Scientist: A tyrosine stands out at this site, on a short strand beside a phenylalanine. It belongs to a plant protein with a leucine-rich repeat N-terminal domain, from the 50 kb inversion clade.

The target sequence is: MRLLFFYVFFVGLKPSLATNILGNETDVIALLRFKESISNDPYGVLSSWNASSHFCNWHGITCSIKHQRVQQLSLQQCQLHGTISPYIGNLSFLRTLNLASNSFYGEIPGR

The starting minibinder, with 80 residues, is: MKKKFTSAEFIIAYLVENGVFGIKKPEDVYLKLDEKTNILEIFNEDGRSLILDIDEEDKEEMLKDLEKLEAEGKLKFLKN

In silico complex, binder last:
């Protein structure tokens, strides 16, 4: 789902204003795609991942101070179920992805 | 077909296929398993890392997979 584009398109926000509210567009899209791949979030830890705040303030997100890009995504021990979105590869500043103590799985194409 | 992230071969294929951390080849991947905590750290030479854990019941098979894949040159298994 393209929440950032929906938000910008339907509420009339310019991309630069949406960036000030949510943060860098590439990182926001990648994070929202990751949230979409979660099938069960029993503790509601991803409920903070919405347009009410900059993604650097979302639960589990640590940003670089200089660039305000996602540097760490840590969601350990959250009993999350789902897959890890391919869009994680677009978090070009990401250094640590900690998903320990959850129930993530993936798909193996053609095997 | 959906598979848990407890198979070393699958984890590496996922990272390479999706370009996570800029990884392009399996041999660019380092894996370290802490056998006391069952924490599996998967990282590149830049130190960018994915941290998972494995179930105790899967540990023996994971260790065999890591040794096999290292012997085949498909990863670097860092033993403690």
């Amino acid at each position: 789902m393209r929440l950032l584009f929906f938000y910008v398109f339907f509420v009339g926000l310019k991309p630069s204003l949406a960036t000030n509210i949510l943060g860098n567009e590439t990182d926001v899209i990648a994070l929202l795609r990751f949230k979409e791949s979660i099938s069960n979030d029993p503790y509601g830890v991803l409920s903070s991942w919405n347009a009410s705040s900059h993604f650097c303030n979302w639960h589990g997100i640590t940003c670089s101070i200089k660039h305000q890009r996602v540097q760490q995504l840590s969601l350990q021990q959250c009993q999350l179920h789902g897959t890890i979105s391919p869009y994680i590869g677009n978090l070009s500043f990401l250094r640590t992805l900690n998903l320990a103590s959850n129930s993530f799985y993936g798909e193996i194409p053609g095997r | 077909m959906k598979k848990k992230f407890t198979s070393a071969e699958f984890i590496i294929a996922y990272l390479v296929e999706n370009g996570v951390f800029g990884i392009k080849k399996p041999e660019d991947v380092y894996l370290k398993l802490d056998e006391k905590t069952n924490i599996l750290e998967i990282f590149n030479e830049d130190g960018r890392s994915l941290i998972l854990d494995i179930d105790e019941e899967d540990k023996e098979e994971m260790l065999k997979d890591l040794e096999k894949l290292e012997a085949e040159g498909k990863l670097k298994f860092l033993k403690n």

Colleague: All structures and binding effects here are computed, with none tested experimentally. Mutations are always in the binder, and residues numbered above 80 are the target's. The binder's opening loop and first helix lie against Ile84 and the stretch around that tyrosine, Tyr105, while its third strand pairs with the target from Arg95 to Ala100. Each round is compared with the template, the best design so far.

Scientist: With arginine 48 to aspartate and leucine 50 to valine, is predicted binding stronger or weaker?

Colleague: Weaker. On the third strand, Asp48 gains a salt bridge with Arg95 but loses arginine's hydrogen bond to the Ser92 backbone. Val50 still meets Leu97, with a smaller side chain. Either change could be responsible.

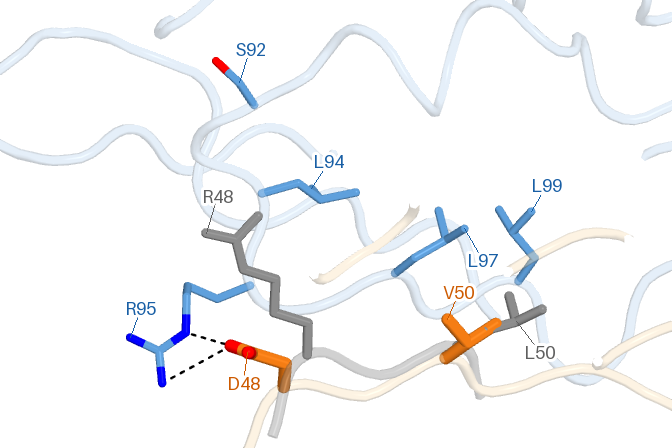
Arginine 48 to aspartate and leucine 50 to valine near Ser92, Arg95 and Leu97, with old side chains gray, new ones orange and target residues blue. Dashes in these pictures mark polar contacts in a single prediction; the description keeps to bonds found in a majority of the models.

Scientist: Does glutamate 9 to proline make a worse binder than the template?

Colleague: Yes, far worse in the prediction. Neither residue keeps contact with the target, but proline lacks a backbone amide hydrogen and may distort the first helix.

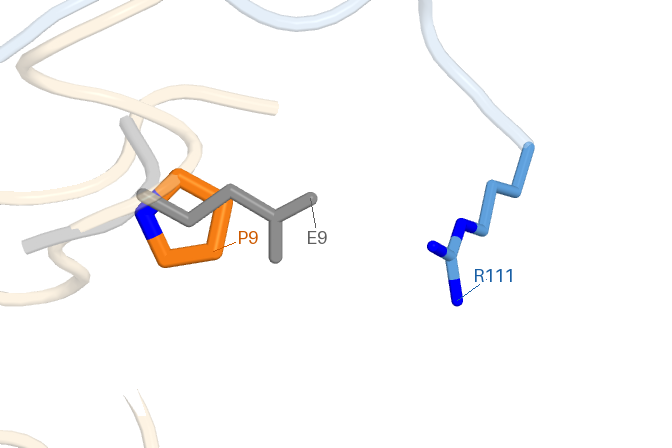
Glutamate 9 to proline, shown with Arg111.

Scientist: Is phenylalanine 5 to tyrosine, with asparagine 18 to alanine, beneficial?

Colleague: No, it is predicted to be highly detrimental, and no reliable bound arrangement emerges. In the template, Phe5 rests against Ile84, Phe104, Tyr105 and Gly106, and Asn18 against Pro86. Either patch may be disturbed.

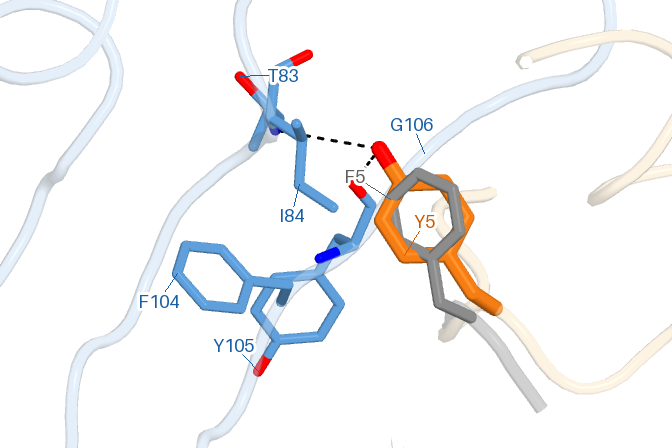
Phenylalanine 5 to tyrosine near Ile84, Phe104 and Tyr105.

Scientist: Does aspartate 53 to serine strengthen or weaken binding?

Colleague: It strengthens predicted binding, so Ser53 enters the template. This third-strand residue still touches Ala100 and bonds to the Ser101 backbone. Another hydrogen bond to Ser101 disappears, as do contacts from Met1 and Lys3 to Ile108, so the contacts don't explain the gain.

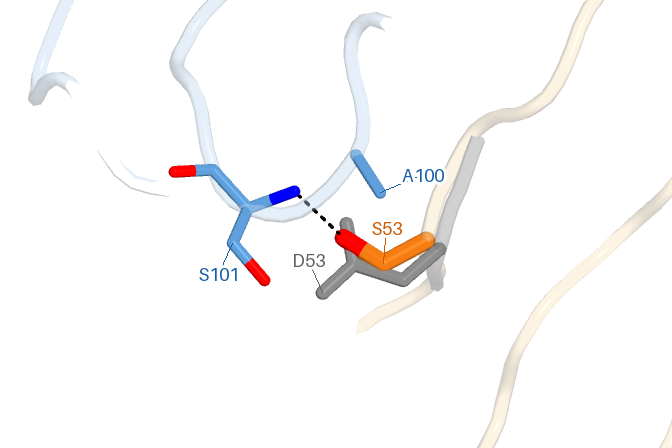
Aspartate 53 to serine beside Ala100 and Ser101.

Scientist: Is the binder worse after phenylalanine 10 to glutamate?

Colleague: Yes, it is expected to bind worse. The ring on the first helix covers Gly106 and Ile108, whereas glutamate makes no lasting contact. A charge probably suits that nonpolar surface poorly.

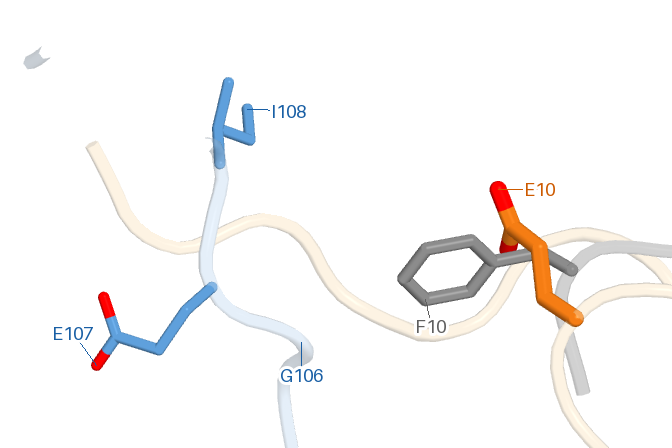
Phenylalanine 10 to glutamate near Gly106 and Ile108.

Scientist: Does phenylalanine 5 to glutamate help?

Colleague: No, it hurts greatly in the model. Glutamate gives up the ring's whole patch, the binder shifts, and Lys2, Lys3 and Phe10 lose contacts with Tyr105 or Gly106. Phe5 appears to anchor the opening loop.

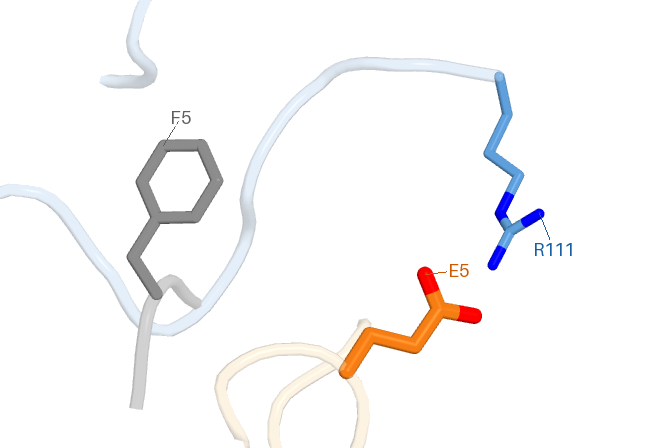
Phenylalanine 5 to glutamate with Arg111, the old binder overlaid on the new pose.

Scientist: Stronger or weaker with lysine 2 to phenylalanine and phenylalanine 5 to aspartate?

Colleague: Much weaker, as predicted here. Phe2 keeps lysine's contact with Tyr105 but loses Glu107, and Asp5 only grazes Gly106. A ring elsewhere on the loop apparently cannot replace the one at position 5.

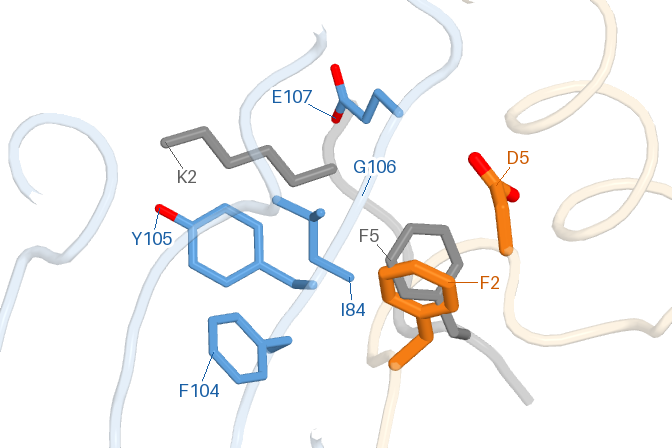
Lysine 2 to phenylalanine and phenylalanine 5 to aspartate near Phe104, Tyr105 and Glu107, the old binder overlaid on the new pose.

Scientist: Do tyrosine 14 to phenylalanine and serine 49 to lysine leave a worse binder?

Colleague: No, predicted binding is far better, and both carry forward. On the helix, Phe14 gives up a hydrogen bond to the Ile84 backbone, stays against Ile84 and Gly106, and adds Glu107. Lys49 preserves strand pairing with Arg95 and Leu97 and reaches Thr96. Nearby, Lys4, Glu17 and Asn18 gain contacts. Closer packing may explain this, but neither mutation can be credited alone.

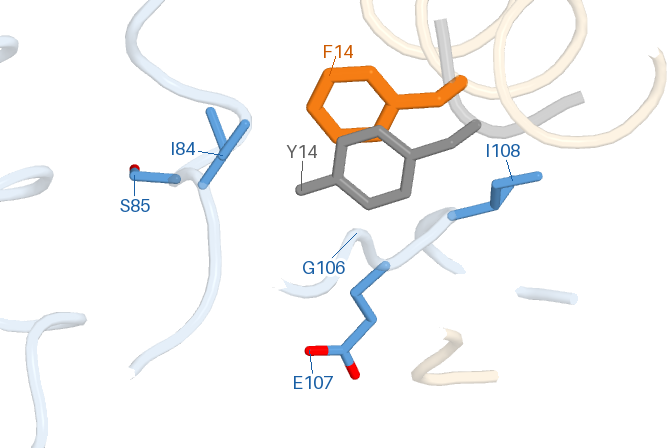
Tyrosine 14 to phenylalanine near Ile84, Gly106 and Glu107.

Scientist: Are isoleucine 51 to lysine and leucine 52 to methionine beneficial?

Colleague: No, the prediction is unfavorable. Lys51 retains the strand's backbone bonds and its contact with Asn98, and Met52 settles against Ile84. However, Lys2, Lys4 and Phe14 lose contacts. Isoleucine's branched side chain may support the strand better.

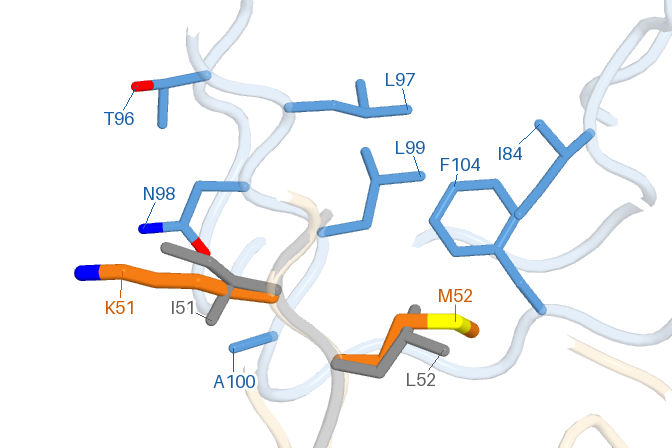
Isoleucine 51 to lysine and leucine 52 to methionine near Ile84, Asn98 and Ala100.

Scientist: And arginine 48 to glutamate: stronger or weaker?

Colleague: Neither; predicted binding is about equal, and the template stays. A salt bridge to Arg95 replaces the bond to Ser92, while Asn18 loses Glu107 and Pro109. The gains and losses may cancel.

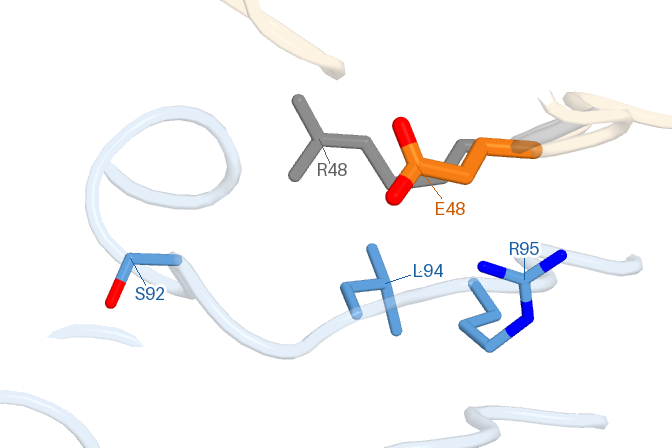
Arginine 48 to glutamate beside Ser92 and Arg95.

Scientist: Is binding worse with asparagine 18 to leucine and aspartate 46 to valine?

Colleague: Yes, the model has it worse. Leu18 keeps Pro86 but loses Pro109 and the hydrogen bond to the Glu107 backbone. In the loop before the third strand, Val46 loses aspartate's backbone bond to Arg95. Nothing new offsets those losses.

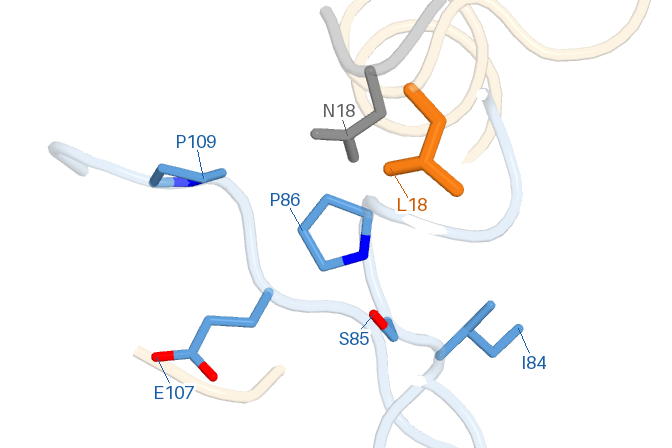
Asparagine 18 to leucine near Pro86, Glu107 and Pro109.

Scientist: Is there any benefit from asparagine 18 to phenylalanine with valine 20 to isoleucine?

Colleague: Yes, a predicted gain, and both join the template. Phe18 exchanges Glu107 and Pro109 for Ile108 while keeping Pro86, and Phe14 now reaches Ile108 too. Ile20, like valine, only brushes Gly89. Aromatic cover over Ile108 is a plausible cause, though the mutations aren't separated.

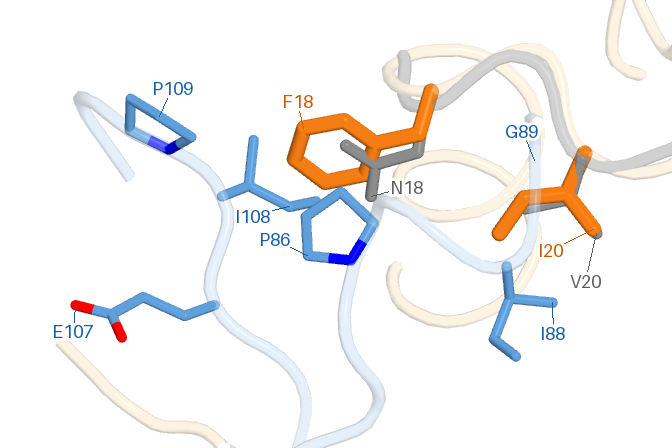
Asparagine 18 to phenylalanine and valine 20 to isoleucine near Pro86, Gly89 and Ile108.

Scientist: Which way does binding go with lysine 3 to asparagine and alanine 13 to leucine?

Colleague: It is computed to be weaker. Asn3 keeps the backbone bond to Gly106, Leu13 presses on Ile108 and Arg111 where alanine scarcely reaches, and Met1 gains bonds to both. These added contacts leave the decline unexplained.

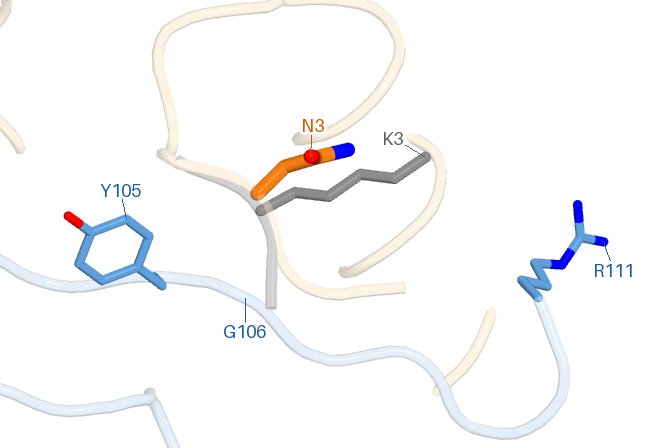
Lysine 3 to asparagine near Gly106 and Arg111.

Scientist: Does this round, lysine 2 to leucine and leucine 52 to methionine, bind worse than the template?

Colleague: Yes, far worse by prediction. Position 2 moves from Thr83 to Tyr105, Gly106 and Glu107, while Met52, like leucine, hardly engages the target. Phe14 loses Gly106, and Glu17 and Phe18 lose Ile108, suggesting that the helix sits less snugly.

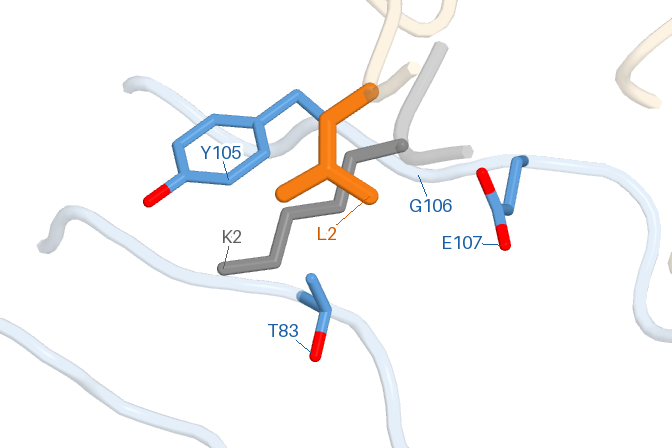
Lysine 2 to leucine near Thr83, Tyr105 and Glu107.

Scientist: Do phenylalanine 5 to tyrosine and arginine 48 to aspartate aid binding?

Colleague: No, the predicted harm is large. Both positions keep their partners, but Lys2 loses Thr83 and Phe14 loses Gly106 and Ile108. The added hydroxyl may fit poorly, although each mutation also appears in an earlier unfavorable pair and neither is isolated.

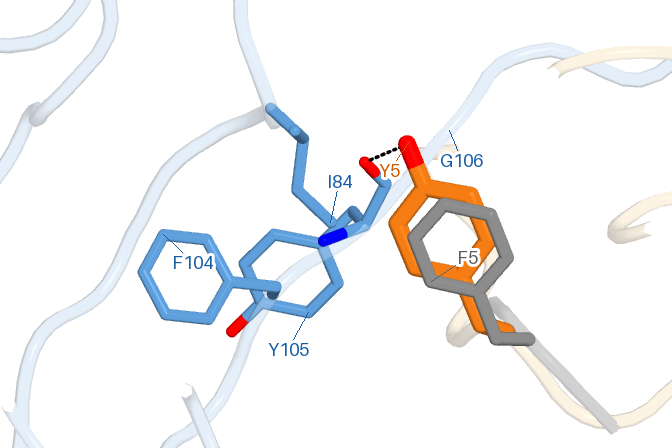
Phenylalanine 5 to tyrosine beside Ile84, Phe104, Tyr105 and Gly106.

Scientist: Stronger or weaker after phenylalanine 21 to glutamate and leucine 52 to phenylalanine?

Colleague: Much weaker in the model. In the loop after the helix, Glu21 abandons the ring's contact with Leu94. Phe52 merely skims Ala100, and Phe5 loses Phe104. Lost nonpolar packing and crowding at position 52 could both contribute.

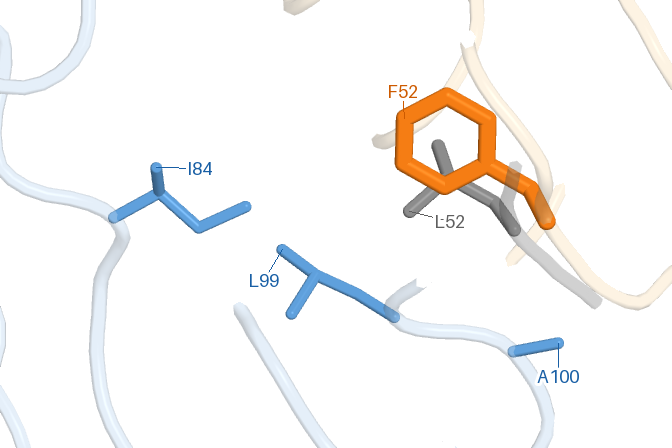
Leucine 52 to phenylalanine near Ile84, Leu99 and Ala100.

Scientist: Is the design worse with phenylalanine 14 to glycine and lysine 49 to tryptophan?

Colleague: Yes, far worse as computed, with no dependable placement on the target. Glycine removes the ring covering Ile84, Gly106 and Ile108 and may loosen the helix. Tryptophan could also crowd the strand where lysine meets Thr96.

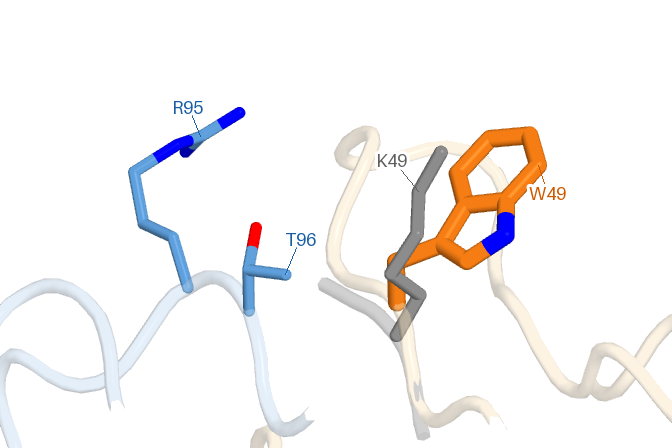
Lysine 49 to tryptophan near Arg95 and Thr96.

Scientist: Are lysine 3 to threonine and phenylalanine 21 to serine helpful?

Colleague: No, they are predicted to be very damaging. Thr3 touches Arg111 but loses the backbone bond to Gly106, and Ser21 leaves Leu94. Lys4 and Phe5 also lose Tyr105, so the binder seems to loosen in two places.

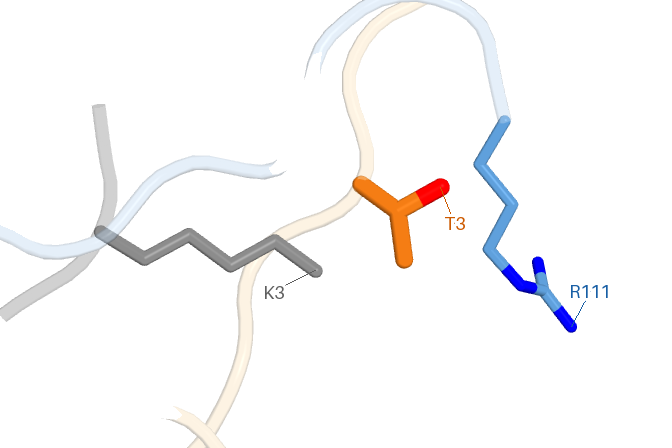
Lysine 3 to threonine with Arg111, the old binder overlaid on the new pose.

Scientist: Which design is best overall?

Colleague: The template carrying Phe14, Phe18, Ile20, Lys49 and Ser53. It is predicted to bind far better than the start, with a confidently modeled interface.

Its sequence is: MKKKFTSAEFIIAFLVEFGIFGIKKPEDVYLKLDEKTNILEIFNEDGRKLILSIDEEDKEEMLKDLEKLEAEGKLKFLKN

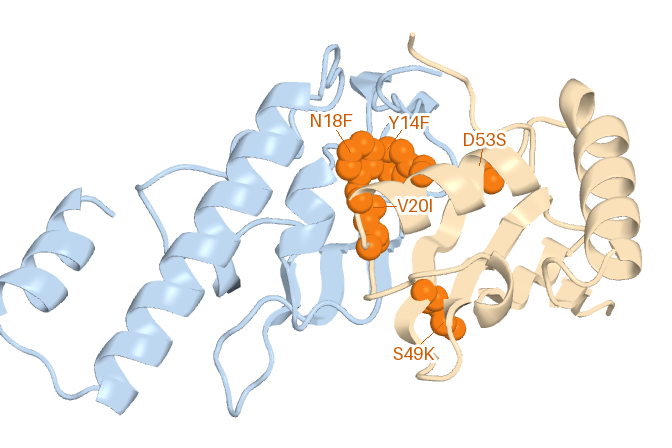
The whole final complex, with the target pale blue, the binder pale orange and side chains that differ from the start as orange spheres.

Scientist: So what does this target want from a binder?

Colleague: The predictions favor nonpolar rings alongside a paired strand. Phe5 covers Ile84 and Phe104 through Gly106, Phe10, Phe14 and Phe18 cluster around Ile108, and Phe21 meets Leu94. The evidence is most direct for positions 5 and 10, since the others change only in pairs.

They also favor keeping the backbone bonds from Lys3 to Gly106 and from positions 49 and 51 to the Arg95–Ala100 stretch, with lysine at 49, isoleucine at 51 and a small, neutral serine at 53. Position 48 accepts arginine or glutamate. They argue against acidic residues at 5 and 10, proline at 9 and, less directly, polar residues at 21 or replacing Leu52. An extra contact or salt bridge does not by itself improve predicted binding.